# Fitting an antibody to ribosomal protein eL31

How can an antibody hold a surface crowded with charged side chains that are already comfortable in water? That is the problem posed by the glutamate-rich strands of large ribosomal subunit protein eL31 from Haloarcula marismortui.

Target: SASDFEERVVTIPLRDARAEPNHKRADKAMILIREHLAKHFSVDEDAVRLDPSINEAAWARGRANTPSKIRVRAARFEEEGEAIVEAETAE

Starting antibody Fv: VH: QVQLVQSGAEVKKPGASVKVSCKASGYSFTSSPMNWMRQAPGQGLEWMGWIRLSSGETKYADKFQGRVTFTLDTSISTAYMELSRLRSDDTAVYYCARKFYGTTFLLYWGQGTLVTVSS VL: DVVMTQSPLSLPVTLGQPASISCRSSQSLLLSNGKGDVHWYLQKPGQSPQLLIYKNSNRFSGVPDRFSGSGSGTDFTLKISRVEAEDVGVYYCMQDVNGLITFGQGTKLEIK

Co-folded model of the target and the binder:
């Protein structure tokens, strides 16, 4: 039905961020996470909101040691007539 | 799956204190607070306040200000609610509950902890 | 503080018949999209409350389409088009303006 709340744990590969110069890898990782979630839930990237915990996880080993993947808990729901995806790290 | 598991039932005498725990699993720290509610037998839900898990910041409902204290132990992902100077009308089931990040609605609820205050 | 007032507080209903629960807030809960920022919970006997409707009219995952929410401003309604036995319990409306949560008094739905 319309407006259903859906929750998924998603594993997002981040290896492509390693192709960037060291100082850009965390920024690329965040782009990859947003792109992956937008595709997974069929929303625009602008509709993806990432909890600070995800940024913290991408930077946890310093900007040069981006993890190869990240597990996130993400939910798709309706807010003010728009589909939104919000995500936080999964344990 | 996010789970909130609360401590077991307690029986207390008037004037005592009680401390209820709420252990989270499948849950990462966010800016979204842990909320506490209670429900007296046959009565409705009553919000007691919240504690922000990332900072320890608290907000208490006016009715409970001065009698309730929320704390947390981040090393074991556990929040606590302590209610002091108990009276018989504090007999209730106490719940912890959490919002999903960025929402205004409570999504994850603990199973409830019955606290009975009797002489 | 926002006061949420439900009616009725007790709602005996015949199986298969519709049910309607009203909730009124002491101040406007209107969002920019014209809908209210009100949420509905069902507490079945012996269980914790569970989310039914969020943000006025959005059904939570797994909630049957016989449940619907509507309203705006200060007046909100939860409707059940055809009551079933598993619908028994206490229904609450809830709001969270400025981080100060308040619930309605609850409406106990029973099969008569």

HC and LC mark the antibody's heavy and light chains, and residues with neither label belong to the target. Numbering runs sequentially along each chain. Every structure and outcome here is computed, and nothing is measured.

## 1. HC position 31

Problem: The starting design has no reliable pose, so its contacts are unknown. Is predicted binding worse or better with S to N at HC position 31?

Solution: Neither; it is about the same. The pose remains uncertain, and the mutation is dropped.

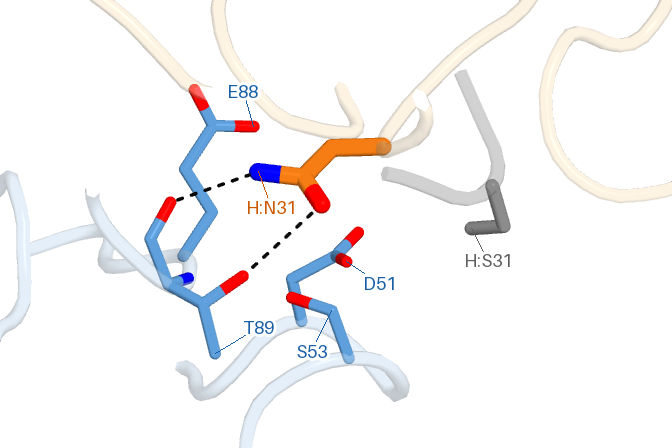
S to N at HC position 31, with the old side chain in gray overlaid on the new pose, the new one in orange, and target D51, S53, E88 and T89 in blue. These views use one predicted model apiece and draw its polar contacts as dashes; the text goes by what most predictions agree on, which may be fewer bonds.

## 2. HC position 98

Problem: Still without known contacts, say what R to N at HC position 98 does to the modelled interaction.

Solution: Nothing notable. No dependable pose emerges, and the arginine stays.

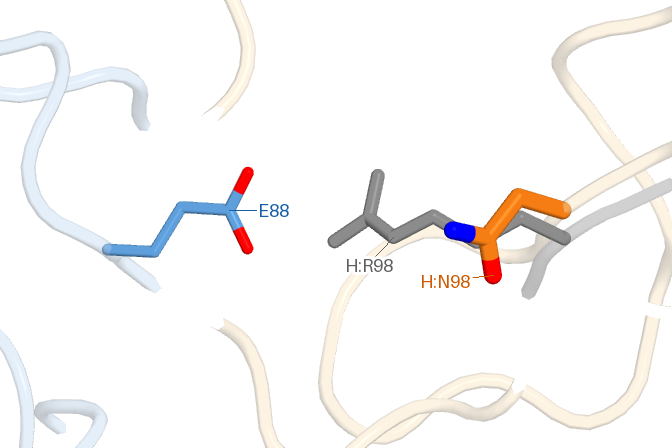
R to N at HC position 98, beside target E88.

## 3. HC positions 101 and 102

Problem: What consequence do Y to F at HC position 101 and G to L at HC position 102, both in CDR-H3, have for binding?

Solution: Predicted binding becomes stronger, making this the best design so far. A credible pose appears, with HC F101 against D51 and E86. HC L102 meets R49 and E86 and makes a backbone hydrogen bond to E86. Neither mutation can be credited alone.

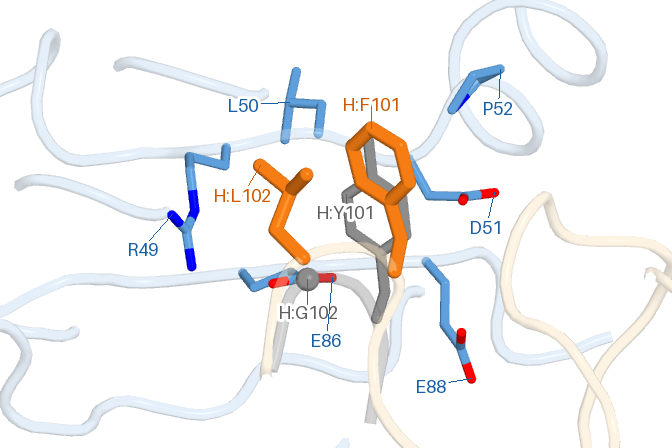
Y to F at HC position 101 and G to L at 102, near target R49, D51, E86 and E88.

## 4. HC positions 102 and 107

Problem: HC L102 touches R49 and E86, while HC L107 touches F5. Could L to D at position 102 and L to K at position 107 cost the binder some grip?

Solution: No, the predicted grip stays much as before, and both leucines remain. HC D102 forms a salt bridge with R49, and HC K107 forms one with E7. Repulsion between HC D102 and E86, plus a lost bridge from HC R98 to E88, may cancel those gains.

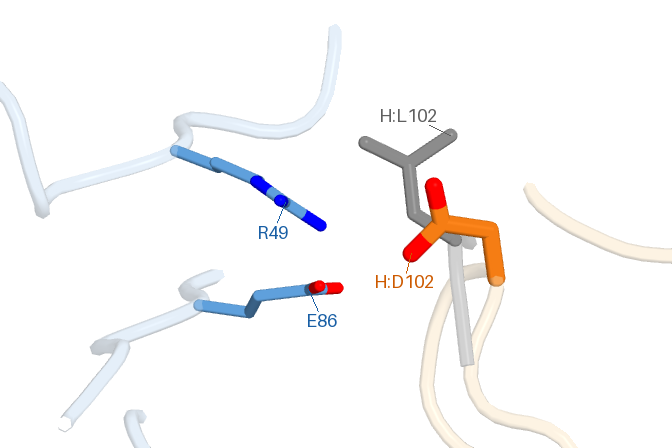
L to D at HC position 102, with target R49 and E86.

## 5. LC position 36

Problem: LC G36, in CDR-L1, has no lasting target contact. Is binding worse or better with G to T at this position?

Solution: Neither, by prediction. Threonine also makes no stable contact, which probably explains the indifference, and it is not kept.

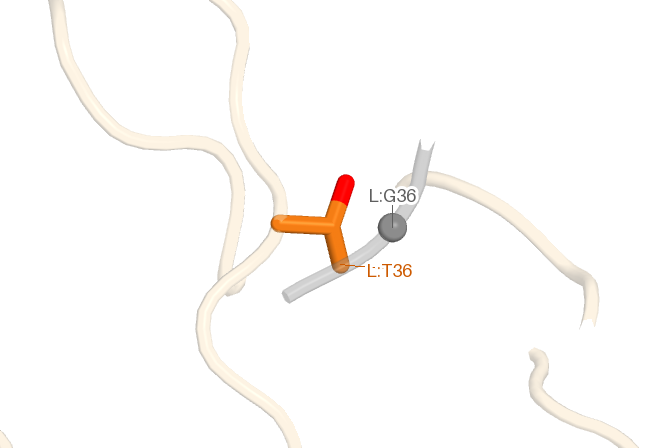
G to T at LC position 36, with no target residue close enough to draw.

## 6. HC position 27

Problem: HC Y27, in CDR-H1, grazes R73 and the stretch from E88 to E91. Say what Y to K at position 27 does to the interaction.

Solution: Little; the computed interaction holds. Lysine only brushes E91, suggesting that this position contributes little here. Tyrosine stays.

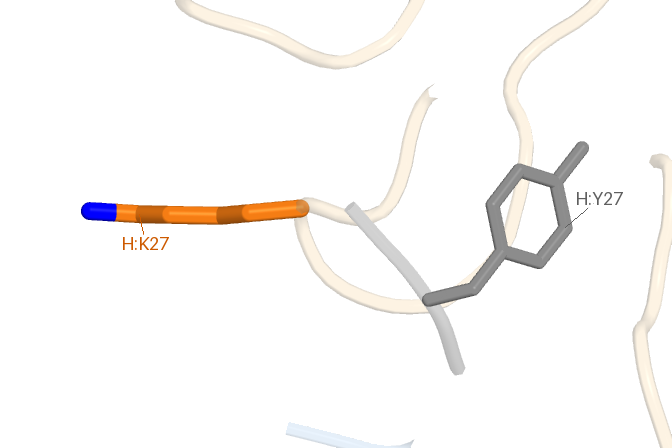
Y to K at HC position 27, overlaid on the new pose, with no target residue close enough to draw.

## 7. HC positions 34 and 103

Problem: HC M34 has no regular target contact, while HC T103 rests on F77. What follows from M to I at position 34 and T to Q at position 103?

Solution: Predicted binding strengthens, and both mutations carry forward. HC Q103 keeps F77 and hydrogen-bonds to E86, while HC I34 stays out of the interface. The pose shifts, bringing HC F100 onto F5 and F77. Glutamine's longer reach may help, but its effect is not isolated.

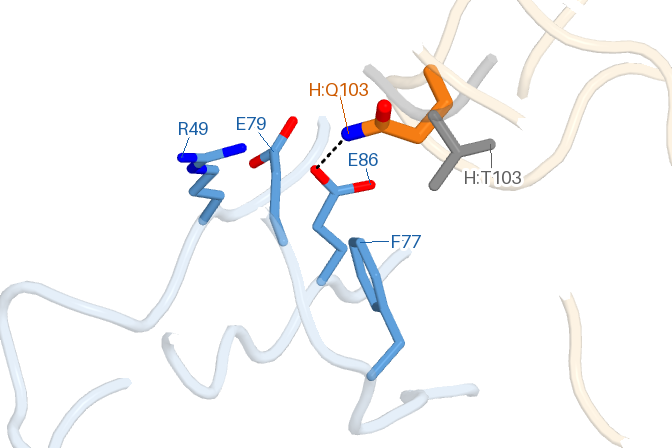
T to Q at HC position 103, among target R49, F77, E79 and E86.

## 8. HC positions 30 and 101

Problem: HC T30 touches S53 and T89, and HC F101 now lies across R73 to A75 and E86 to E88. Could T to L at position 30 and F to K at position 101 cost some grip?

Solution: Yes, the predicted grip loosens greatly, and the variant is discarded. No trustworthy pose remains. Lysine probably cannot replace a flat ring spanning two strands, and R73 may repel it, though HC L30 could share the blame.

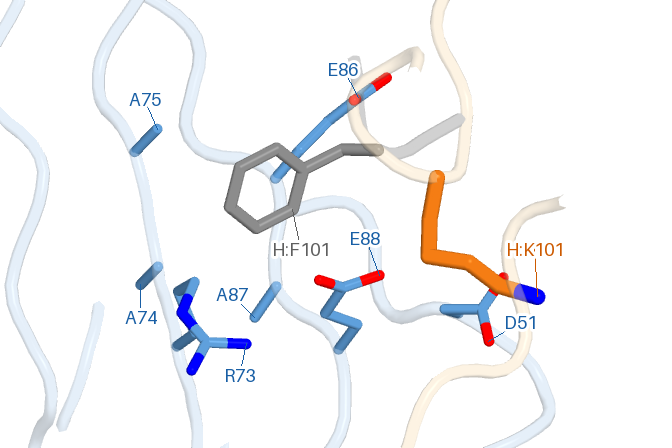
F to K at HC position 101, facing target R73 to A75 and E86 to E88.

## 9. HC position 31 and LC position 58

Problem: HC S31 skims D51 and E88, and LC N58 hydrogen-bonds to E80. Is binding worse or better with S to W at HC position 31 and N to K at LC position 58?

Solution: Neither; the prediction is about level, and both are dropped. HC W31 contacts E7, R8, V9 and R73, while LC K58 forms salt bridges with E79 and E80. However, the pose shifts, breaking the HC R98 bridge to E88 and parting HC L102 from E86. New contacts apparently just replace old ones.

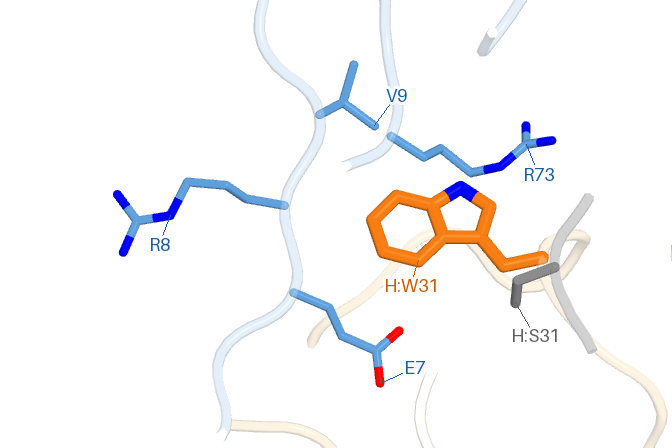
S to W at HC position 31, overlaid on the new pose, near target E7, R8, V9 and R73.

## 10. HC position 101 and LC position 58

Problem: HC F101 covers the two strands, and LC N58 bonds to E80. Say what F to G at HC position 101 and N to D at LC position 58 do to the interaction.

Solution: They loosen the modelled interaction and are set aside. In a shifted pose, HC G101 offers only a backbone hydrogen bond to E88. LC D58 touches E79 and still bonds to the backbone of E80. Losing the ring, placing an acid among acids, or both may be responsible.

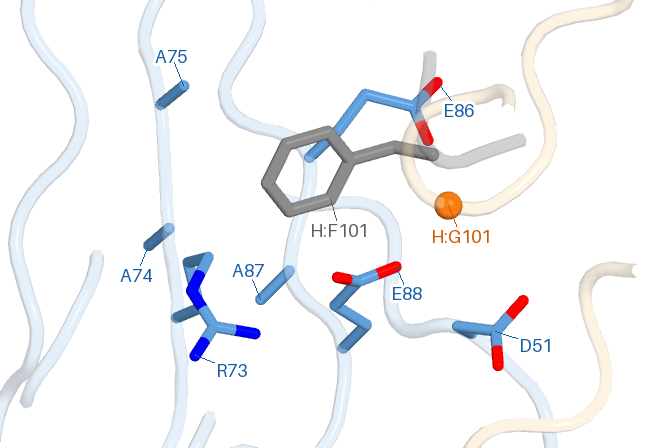
F to G at HC position 101, opposite target R73 to A75 and E86 to E88.

## 11. HC position 101

Problem: HC F101 again starts against R73 to A75 and E86 to E88. What consequence does F to Y at position 101 have for binding?

Solution: Binding is predicted to strengthen, giving a new best design so far. Tyrosine preserves the packing and adds hydrogen bonds to E7 and R73. Its hydroxyl likely suits the charged rim of this patch.

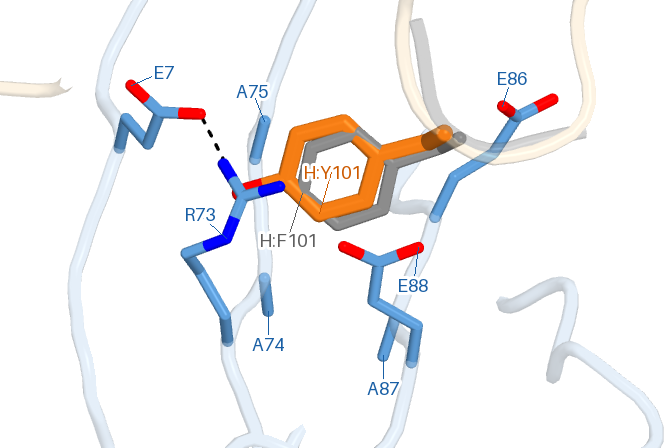
F to Y at HC position 101, with target E7, R73 to A75 and E86 to E88.

## 12. HC positions 53 and 101

Problem: HC L53, in CDR-H2, has no persistent target contact, while HC Y101 bonds to E7 and R73. Could L to P at position 53 and Y to F at position 101 cost some grip?

Solution: No, the predicted grip tightens, and both are kept. HC F101 loses the hydrogen bonds but retains the packing. Only HC P53 separates this design from variant 7, so the gain points to proline. Contacts do not explain it, since proline makes no steady ones; perhaps it stiffens its loop.

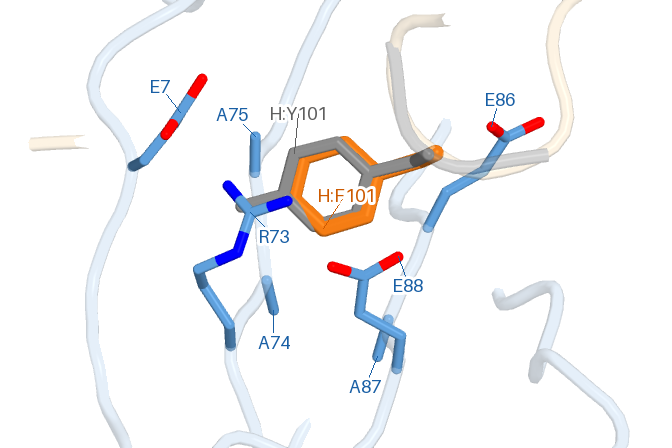
Y to F at HC position 101, with target E7, R73 to A75 and E86 to E88.

## 13. HC positions 100 and 107

Problem: HC F100 nestles against F5, A75 and F77, while HC L107 now just brushes E7. Is binding worse or better with F to V at position 100 and L to K at position 107?

Solution: Far worse in the prediction, and the variant is rejected. No reliable pose survives. Valine is probably too small to span this nonpolar patch. Variant 4 tolerates HC K107, which casts suspicion on the valine, although the background differs.

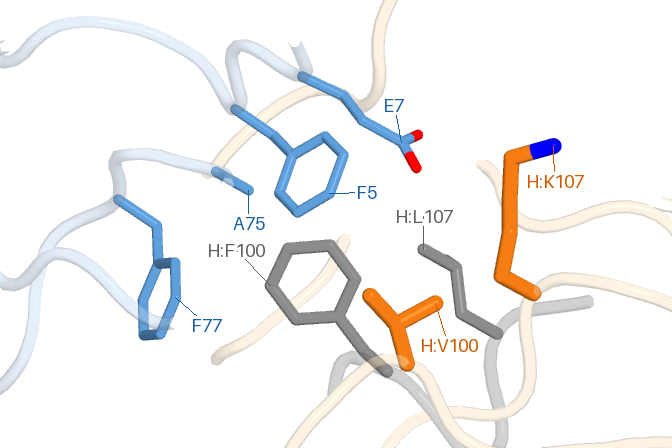
F to V at HC position 100 and L to K at 107, near target F5, E7, A75 and F77.

## 14. HC position 102

Problem: HC L102 contacts R49, D51 and E86, with a backbone hydrogen bond to E86. Say what L to G at position 102 does to the interaction.

Solution: It tightens the computed interaction and is kept. Glycine hardly reaches E86, but HC F105 gains contact with F5. In this background, a smaller, more flexible residue may let the loop settle better.

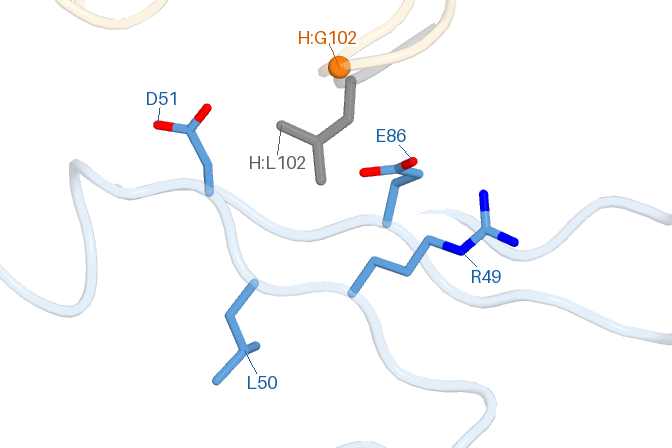
L to G at HC position 102, beside target R49, L50, D51 and E86.

## What this target wants

Variant 14 is the best overall, with a confidently modelled interface and far better predicted binding than the start. Its net changes leave HC I34, HC P53, HC F101 and HC Q103.

Final design: VH: QVQLVQSGAEVKKPGASVKVSCKASGYSFTSSPINWMRQAPGQGLEWMGWIRPSSGETKYADKFQGRVTFTLDTSISTAYMELSRLRSDDTAVYYCARKFFGQTFLLYWGQGTLVTVSS VL: DVVMTQSPLSLPVTLGQPASISCRSSQSLLLSNGKGDVHWYLQKPGQSPQLLIYKNSNRFSGVPDRFSGSGSGTDFTLKISRVEAEDVGVYYCMQDVNGLITFGQGTKLEIK

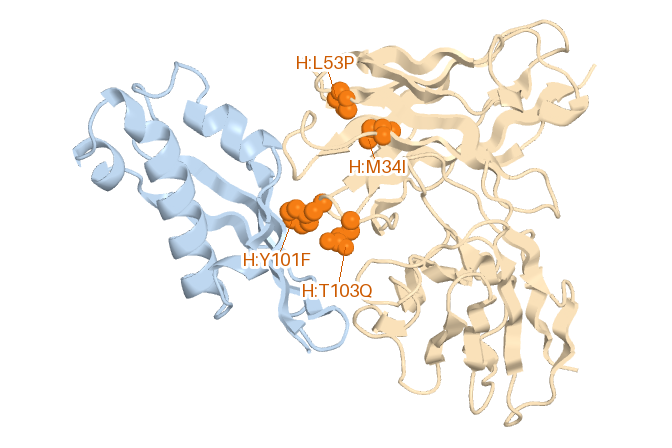
The final complex, with the target pale blue, the binder pale orange, and side chains that differ from the start as orange spheres.

The predictions favor an aromatic core in CDR-H3, with HC F100 on F5, A75 and F77, and a ring at HC position 101 across the two strands. Phenylalanine serves there, though tyrosine wins the only direct comparison. HC F105, LC Y54 and LC F60 add further rings around F5.

Around that core, the favored design meets glutamates with positive charges or hydrogen-bond donors. HC R98 pairs with E88, LC K55 with E79, HC Q103 with E86, HC Y108 with E7, and LC S57 and LC N58 with E80. Proline at HC position 53 and glycine at HC position 102 are also favored, probably for loop shape.

The predictions argue against small or charged replacements for the central rings, although each is tested alongside another mutation. They also give no reason to chase extra salt bridges at the expense of existing contacts.